# Side-chain changes in a minibinder against a Bacillus manganese transporter

A tyrosine stands out on this Bacillus manganese transporter, offering a binder both a flat ring to lean on and a hydroxyl for hydrogen bonding. Nearby lie a hydrophobic patch and several charged side chains. The structures and binding effects described here all come from computation, and none has been measured in a laboratory.

Target sequence: MGEAIIVKDLFVSYQGNQVVQNVSFDIEKGKLVGIIGPNGAGKSTLMKAVLDLIPNDKGYVQILGEDIRSVRKSVAYVPQRSDIDWDFPITVLDVVLIGTYPSLGMMKRPKKEHRDWAFDCLKKVGMEEFKNRQIGELSGGQQQRVFLARALAQKAEIFFLDEPFVGIDVTSEETIIKILRELRKEGKTIVVVHHDLSKAESYFDKLLLMNKSLIHYGEVRQVLEPTVMSKAYVNQGILFNNAAEVHSS

Starting minibinder, 91 residues: SKKNKKKLTPEEEEEKKKRLMEEIKEYLYKSGLDKELVQKLLVLLSIEVQNYNPFDSDPFMHFIRVLFKHYGVDESILEKVLKIVEDIENE

Here is the predicted structure of the unmutated complex.
């Protein structure tokens, strides 16, 4: 028993606006957790602040019982796909291999064992045949699988994924969620900022619902109850009320 | 590292990140390294800079050390790039 992530009294401002307001929660080890809420709810900002990638106004965060700086090797982050210029030729294996770098000593370079492990990570995401392909030649879904393989190569205990399914094909989405479930079965903790509510019940063990503040963290069915959801999704209340009745809320 | 932190807005942190990459790019193209290698290094750095914290550059500097060792970059060039990172962190 133990918490993977502890957040207390967290406040974060962005562009002059306080977008995370007094958020506190504890995420247990070995859970697959979805962070949900409307656009502008502060979901990605919360994740970045927990990762210590942006400053908070106040509050504190513990990861595996420590400050994240003590455990960075154990924490992998798959950011929302960005505007990286893929015109430069790099291979799929080159990208995955950099995932091994956090565990290497300062004067060390990757060796055969690290290349073999990176290749095994590619096999896990179904991209082994593409190891020598230029990453810029891949679809968005294929690129996302490569970035997941890079995170796997780190051998982390906690995985943070920021909107990993946006803009990718259904097959890649299904592959990625299957891998996240396997990681959870291995005892890893996974936290996903997730936008599309249509599959949230089938994807996650628990949901963290926020709209600048925490509305509810708990079991998926508890969070998806119409009265809870309406606190965040004013114009979507009818849809979720019907879903909750069907699931015997 | 916390006792040296200066609070910045998220906007100021993004600008620091952009300037860091621009200075590294400018130096690497003038360093005498093969241009194809410079391009590869810059793309890989661009991926990793998404995890950069301007108040704690140690993880990013570790990444640079491993990356440059992996691709056989001369130590004098490595030290110059690390200096750029240190200078930006200490602003």
């Amino acid at each position: 028993m133990g918490e993977a992530i502890i957040v207390k009294d967290l406040f974060v401002s962005y562009q002059g606006n306080q977008v995370v307001q007094n958020v506190s929660f504890d995420i247990e080890k070995g859970k697959l957790v979805g962070i949900i809420g409307p656009n502008g709810a502060g979901k990605s900002t919360l994740m970045k602040a927990v990762l210590d990638l942006i400053p908070n106004d106040k509050g504190y965060v513990q990861i595996l019982g420590e400050d994240i700086r003590s455990v960075r090797k154990s924490v992998a982050y798959v950011p929302q796909r960005s505007d990286i210029d893929w015109d430069f030729p790099i291979t799929v294996l080159d990208v995955v291999l950099i995932g091994t770098y956090p565990s290497l000593g300062m004067m060390k370079r990757p060796k055969k064992e690290h290349r073999d492990w990176a290749f095994d990570c590619l096999k896990k995401v179904g991209m082994e045949e593409f190891k020598n392909r230029q990453i810029g030649e891949l679809s968005g879904g294929q690129q996302q699988r490569v970035f997941l393989a890079r995170a796997l190569a780190q051998k982390a205990e906690i995985f943070f994924l920021d909107e990993p399914f946006v803009g990718i094909d259904v097959t890649s989405e299904e592959t990625i969620i299957k891998i996240l479930r396997e990681l959870r079965k291995e005892g890893k903790t996974i936290v996903v900022v997730h936008h599309d509510l249509s599959k949230a019940e089938s994807y996650f063990d628990k949901l963290l619902l926020m709209n600048k503040s925490l509305i509810h963290y708990g079991e998926v069915r508890q969070v998806l109850e119409p009265t809870v959801m309406s606190k965040a999704y004013v114009n979507q209340g009818i849809l979720f009320n019907n879903a909750a009745e069907v699931h015997s809320s | 590292s916390k006792k040296n932190k200066k609070k910045l807005t998220p906007e100021e942190e993004e600008e620091k990140k952009k300037r860091l990459m621009e200075e590294i790019k400018e130096y690497l193209y003038k360093s005498g390294l093969d241009k194809e290698l410079v391009q590869k290094l810059l793309v890989l750095l661009s991926i990793e800079v998404q995890n950069y914290n301007p108040f704690d550059s140690d993880p990013f500097m570790h990444f640079i050390r491993v990356l440059f060792k992996h691709y056989g970059v001369d130590e004098s060039i490595l030290e110059k790039v690390l200096k750029i990172v240190e200078d930006i962190e200490n602003e």

That tyrosine is the target's Y101, and the binder's fourth helix surrounds it with F63, V66, L67 and H70. The third helix lies across the hydrophobic patch, which includes target F88, I90, V95 and I98, while the second reaches target Y14, Q15 and P55. Each variant is made from the current lead, the best design so far, which at first is the starting sequence.

1. When V to F at position 43 is introduced, the predicted complex is about as tight as before. In the third helix, valine rests against target W86, F88 and I90. The larger ring trades W86 for I84 and I135, but binder K40 and Y71 lose their polar links to target D94. Gains and losses may cancel, and the current lead keeps valine.

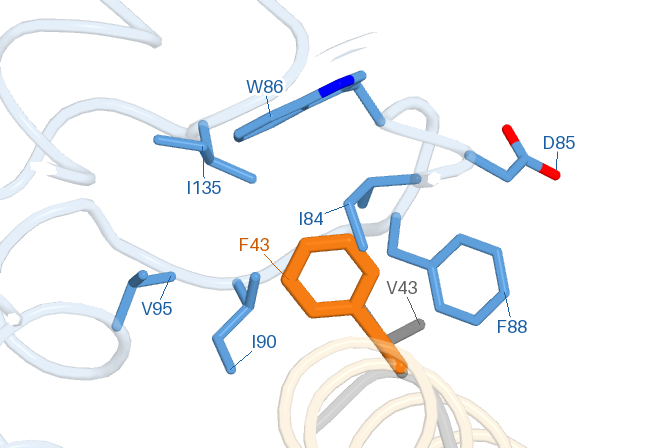
V to F at position 43, with the old side chain in gray, the new one in orange and target residues, including I84, F88, I90 and I135, in blue. Here and below, any dashes link polar atoms that lie close in one sampled model; the text follows the consensus of the predictions, so the two can differ.

2. Versus the current lead, E to K at position 11 is predicted to bind about equally well. This second-helix glutamate lies against target Q15, whereas lysine finds no lasting partner. The contact seems to matter little, and the change is not kept.

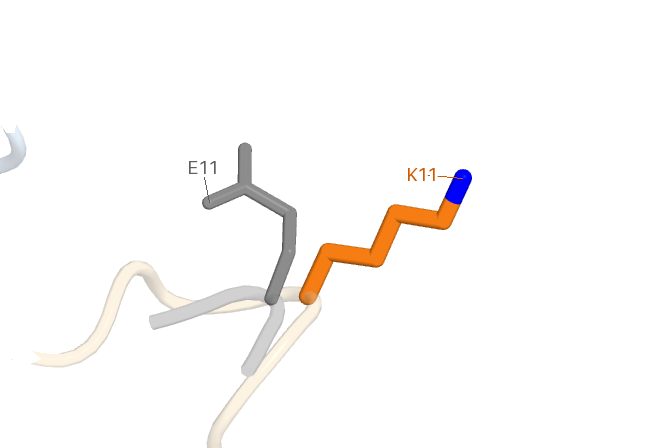
E to K at position 11, with the old binder laid onto the new pose and no target residue near enough to draw.

3. Once L to M at position 44 is in the sequence, predicted affinity is far lower. Leucine sits against target I98 from the third helix, and with methionine the binder has no reliable placement on the target. Both side chains are hydrophobic, so leucine's branched shape may be what counts.

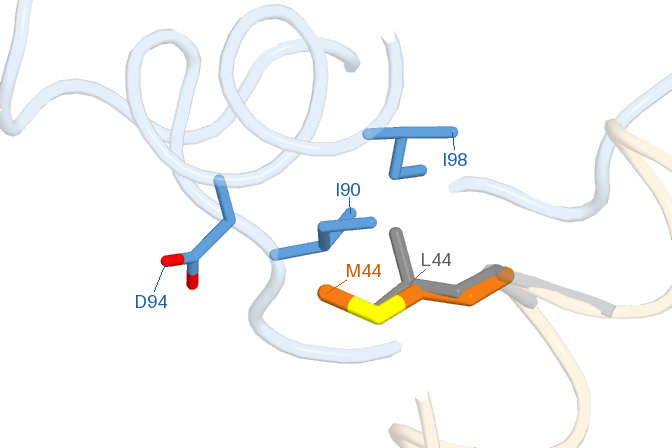
L to M at position 44, beside target I90, D94 and I98.

4. Should I to R at position 47 be made, recognition of the target is expected to deteriorate sharply. Isoleucine, a turn further along the same helix, nestles among target W86, V95 and F147. The arginine variant yields no trustworthy structure of the complex, plausibly because burying a charge among those residues is costly.

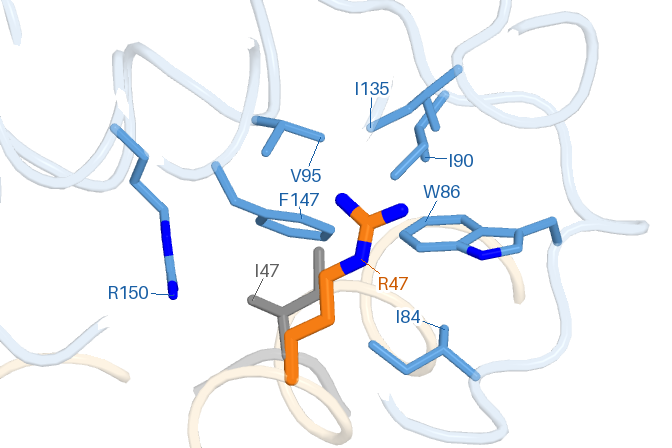
I to R at position 47, laid onto the earlier design's pose, with target W86, V95, F147 and R150.

5. When F to L at position 63 is introduced, the modelled complex is far weaker. The fourth-helix phenylalanine presses against target I98 and Y101, and with leucine the binding arrangement becomes uncertain. A smaller, nonaromatic side chain probably cannot cover the same surface.

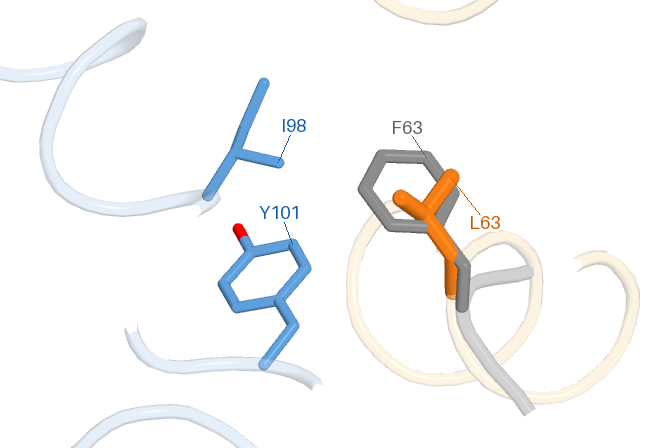
F to L at position 63, next to target I98 and Y101.

6. Versus the current lead, R to L at position 65 is predicted to bind far worse. Either side chain touches target M106 from the fourth helix. Elsewhere, binder Q39, V66 and K69 lose their packing against target F88, L104 and R109, respectively. This suggests a wider loosening, which the local contact does not explain.

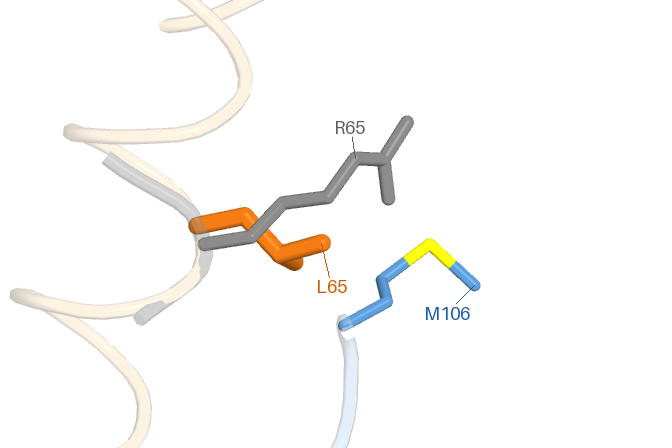
R to L at position 65, with target M106.

7. Once R to Y at position 65 is in place, computed affinity is lower. Tyrosine meets target M107 instead of M106, and binder Q39 shifts from target F88 to P89. Both uncharged replacements fall short, so arginine's charge or flexible reach may be useful here. The current lead retains it.

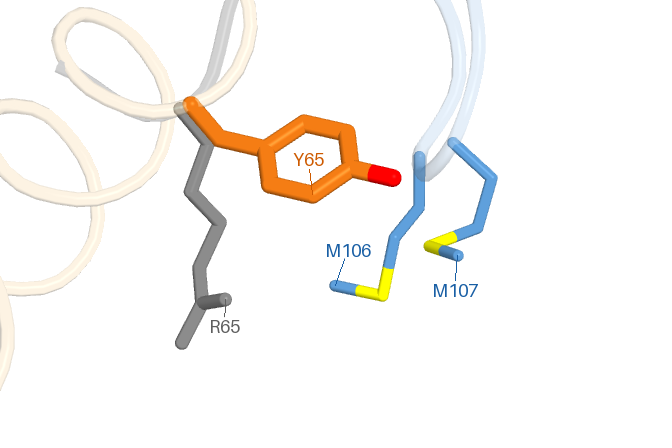
R to Y at position 65, alongside target M106 and M107.

8. Should V to K at position 66 be made, recognition is predicted to deteriorate greatly. Valine tucks against target Y101 and L104 from the fourth helix, while the lysine variant cannot be placed with confidence. A long, charged side chain is likely a poor match for this nonpolar spot.

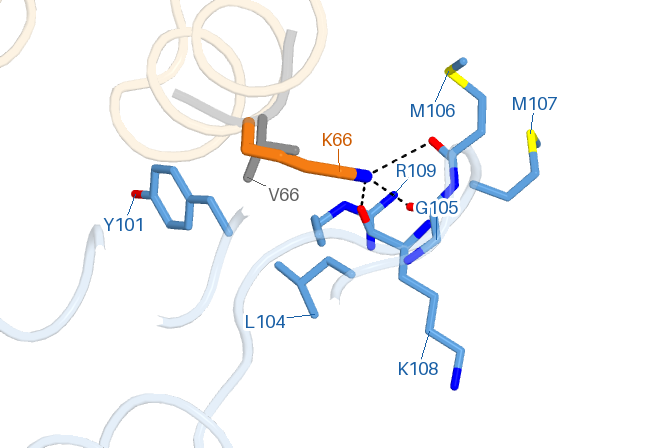
V to K at position 66, with target Y101 and the loop from L104 to R109.

9. When E to D at position 48 is introduced, the predicted complex is far weaker. The third-helix glutamate forms a salt bridge with target R150, and aspartate leaves no dependable model of the interface. It has the same charge but is shorter and less comfortable in a helix, either of which could contribute. The starting design remains the current lead.

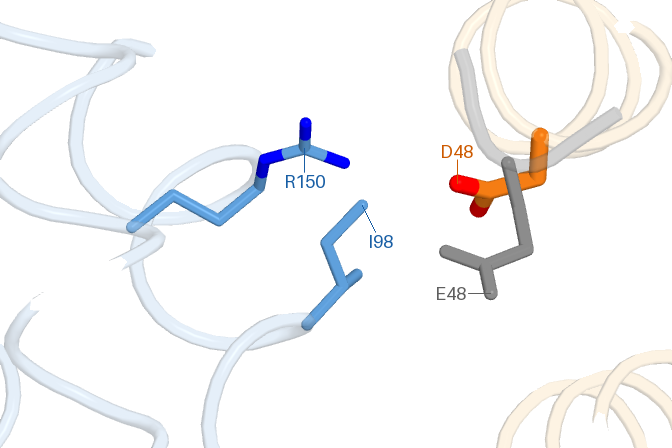
E to D at position 48, laid onto the earlier design's pose, with target I98 and R150.

10. Versus the current lead, H to D at position 70 is predicted to bind better. The fourth-helix histidine hydrogen bonds to target Y101 and touches P110. Aspartate does the same, while also packing against Y101 and forming a salt bridge with target R115. That charge pairing probably outweighs the hydrogen bonds lost between binder N53 and target D52 and between binder Y71 and target D94. The change is carried forward.

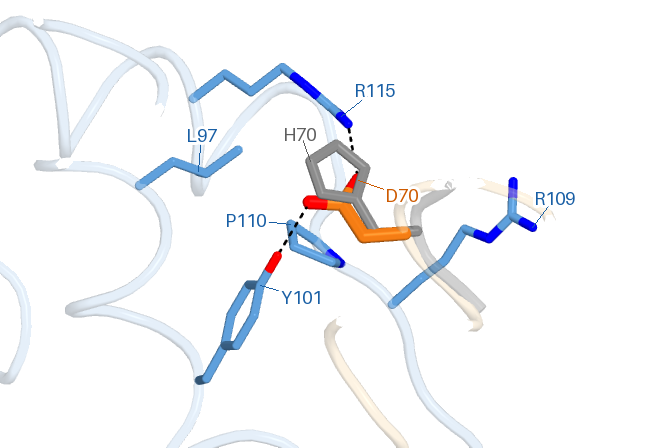
H to D at position 70, near target Y101, P110 and R115.

11. Once E to W at position 13 is in the sequence, predicted affinity is higher. In the current lead, this second-helix glutamate only grazes target I54. Tryptophan spreads over target L53, I54 and P55, a nonpolar stretch of loop that seems well suited to a broad ring. Binder E11 also gains a hydrogen bond to the backbone of target Q15, although binder K7 loses its salt bridge with target D57. W13 joins D70 in the current lead.

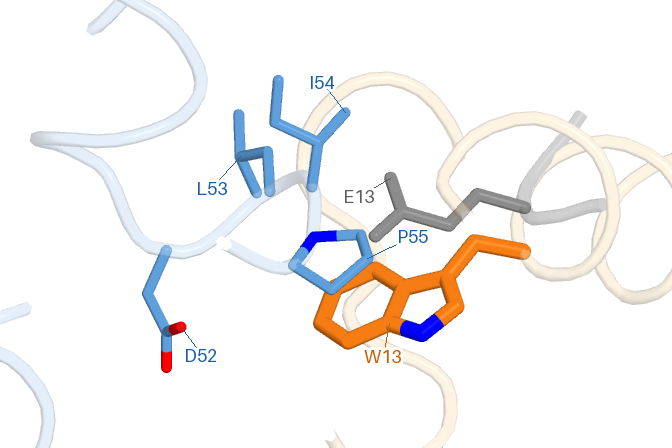
E to W at position 13, with the old binder laid onto the new pose beside target D52, L53, I54 and P55.

12. Should S to K at position 46 be made, recognition is expected to continue essentially unaltered. Serine in the third helix skims target I84, and lysine only brushes target D85. No salt bridge forms despite the opposite charges, and serine stays.

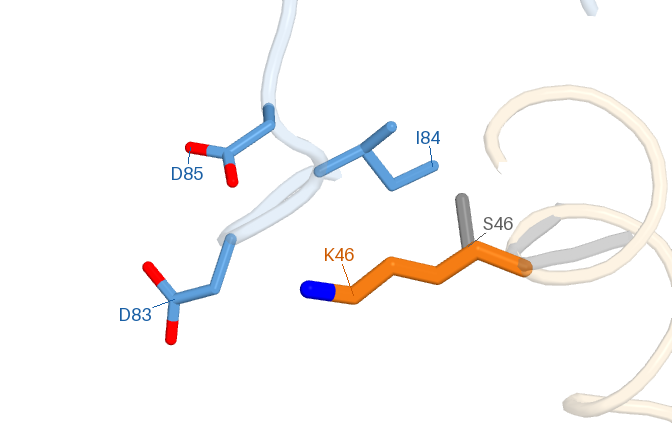
S to K at position 46, with target D83, I84 and D85.

13. When H to E at position 62 is introduced, the modelled complex is about as tight as the current lead's. Histidine hydrogen bonds from the fourth helix to the backbone of target Y101 and L104. Glutamate instead pairs with target K73, perhaps an even exchange, and is not adopted. The bridge from binder E48 to target R150 also disappears, so its loss alone is unlikely to explain variant 9.

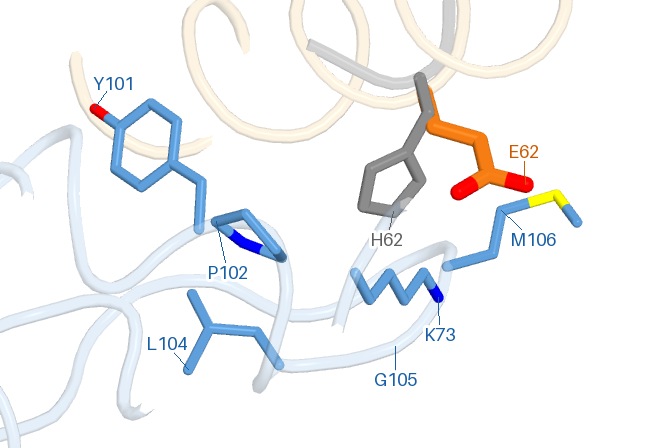
H to E at position 62, among target K73, Y101 and L104.

14. Versus the current lead, F to V at position 63 is predicted to bind worse. Where the ring covers target I98 and Y101, valine hardly reaches Y101, and binder I47 loses contact with target W86 and R150. Like the earlier leucine variant, this points to a need for a large, flat side chain, and phenylalanine remains.

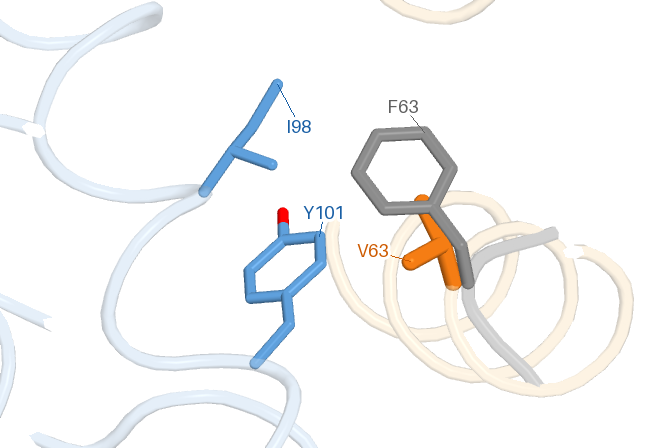
F to V at position 63, facing target I98 and Y101.

15. Once E to R at position 11 is in place, computed affinity is essentially unchanged. Glutamate now rests on target Y14 and Q15 and hydrogen bonds to the Q15 backbone, while arginine makes only glancing contact with Q15. As with lysine, reversing the charge appears to cost little, and the current lead stands.

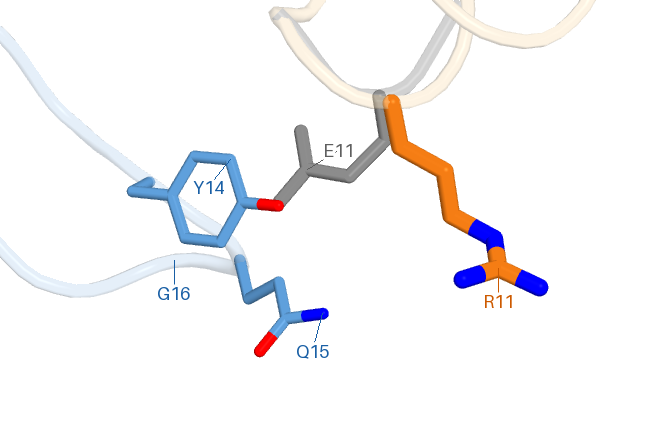
E to R at position 11, near target Y14, Q15 and G16.

16. Should V to G at position 43 be made, recognition is predicted to improve. Glycine gives up most of valine's contact with target W86, F88 and I90, and the bridge from binder E48 to target R150 is lost. In return, binder L42 meets target F88, and binder L44 gains target D94 and V95. Glycine usually destabilizes helices, but removing the side chain may let this one settle so that its neighbors fit better. G43 is carried forward with W13 and D70.

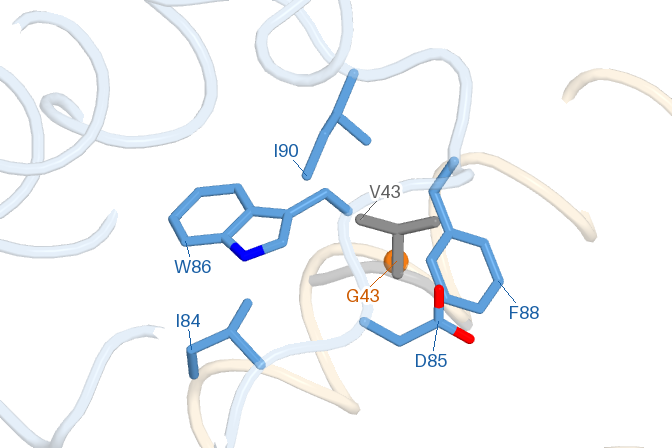
V to G at position 43, opposite target W86, F88 and I90.

17. When N to V at position 51 is introduced, the predicted strength of the complex is much the same. The third-helix asparagine lies just within reach of target L53, Y77 and R150, and valine makes fuller contact with L53 and Y77. The added packing brings no clear benefit, so asparagine stays.

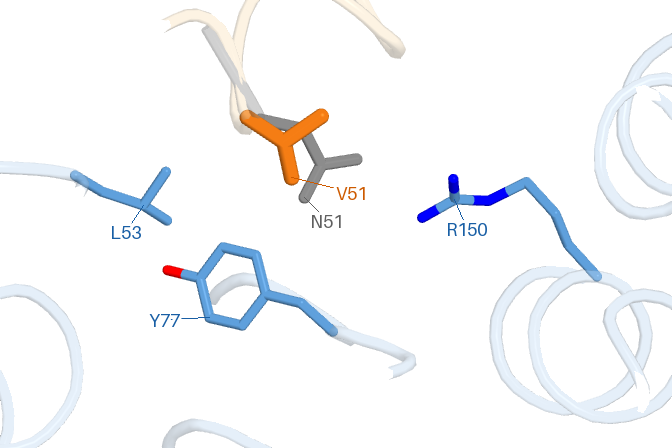
N to V at position 51, with target L53, Y77 and R150.

18. Versus the current lead, W to Y at position 13 is predicted to bind about equally well. Tyrosine covers target L53, I54 and P55 just as tryptophan does, suggesting that either aromatic side chain serves this loop. Tryptophan is retained.

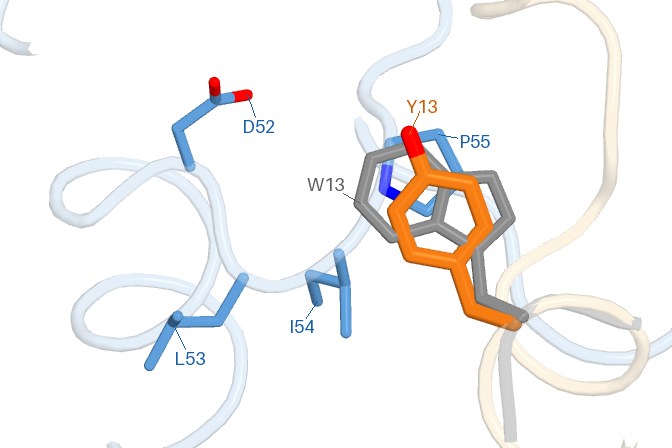
W to Y at position 13, beside target D52, L53, I54 and P55.

The best design overall is variant 16, which combines E to W at position 13, V to G at position 43 and H to D at position 70. It is predicted to bind far better than the starting design, and its interface is modelled with confidence.

Final sequence: SKKNKKKLTPEEWEEKKKRLMEEIKEYLYKSGLDKELVQKLLGLLSIEVQNYNPFDSDPFMHFIRVLFKDYGVDESILEKVLKIVEDIENE

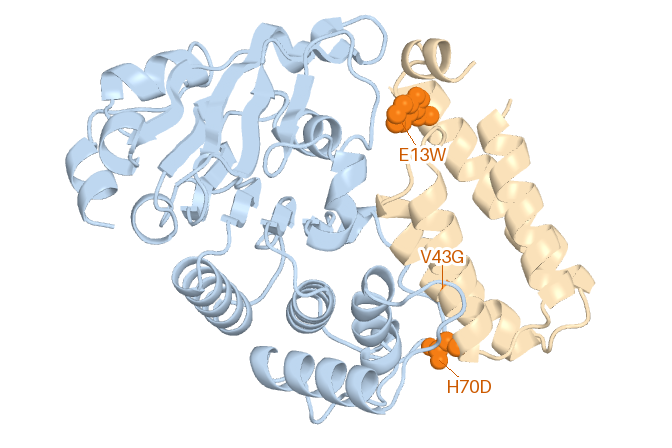
The whole final complex, with the target in pale blue, the binder in pale orange and the side chains that differ from the start as orange spheres.

Against this target, the predictions favor a well-fitted hydrophobic center. Binder L44 and I47 supply branched side chains for the patch around target V95, while the ring of binder F63 and the compact V66 sit against target Y101. Around that center, they favor aspartate at position 70 to pair with target R115, an aromatic ring at position 13 over target L53 to P55, and glycine at position 43. Binder R65 and E48 are also worth keeping, although the final contacts do not show why.

The changes to avoid, by the same predictions, are a positive charge at position 47 or 66, a smaller side chain at 63, and leucine or tyrosine at 65. Even the conservative-looking methionine at 44 and aspartate at 48 are poorly tolerated. Binder positions 11, 46, 51 and 62 accept the replacements tried, with no clear gain or loss in predicted binding.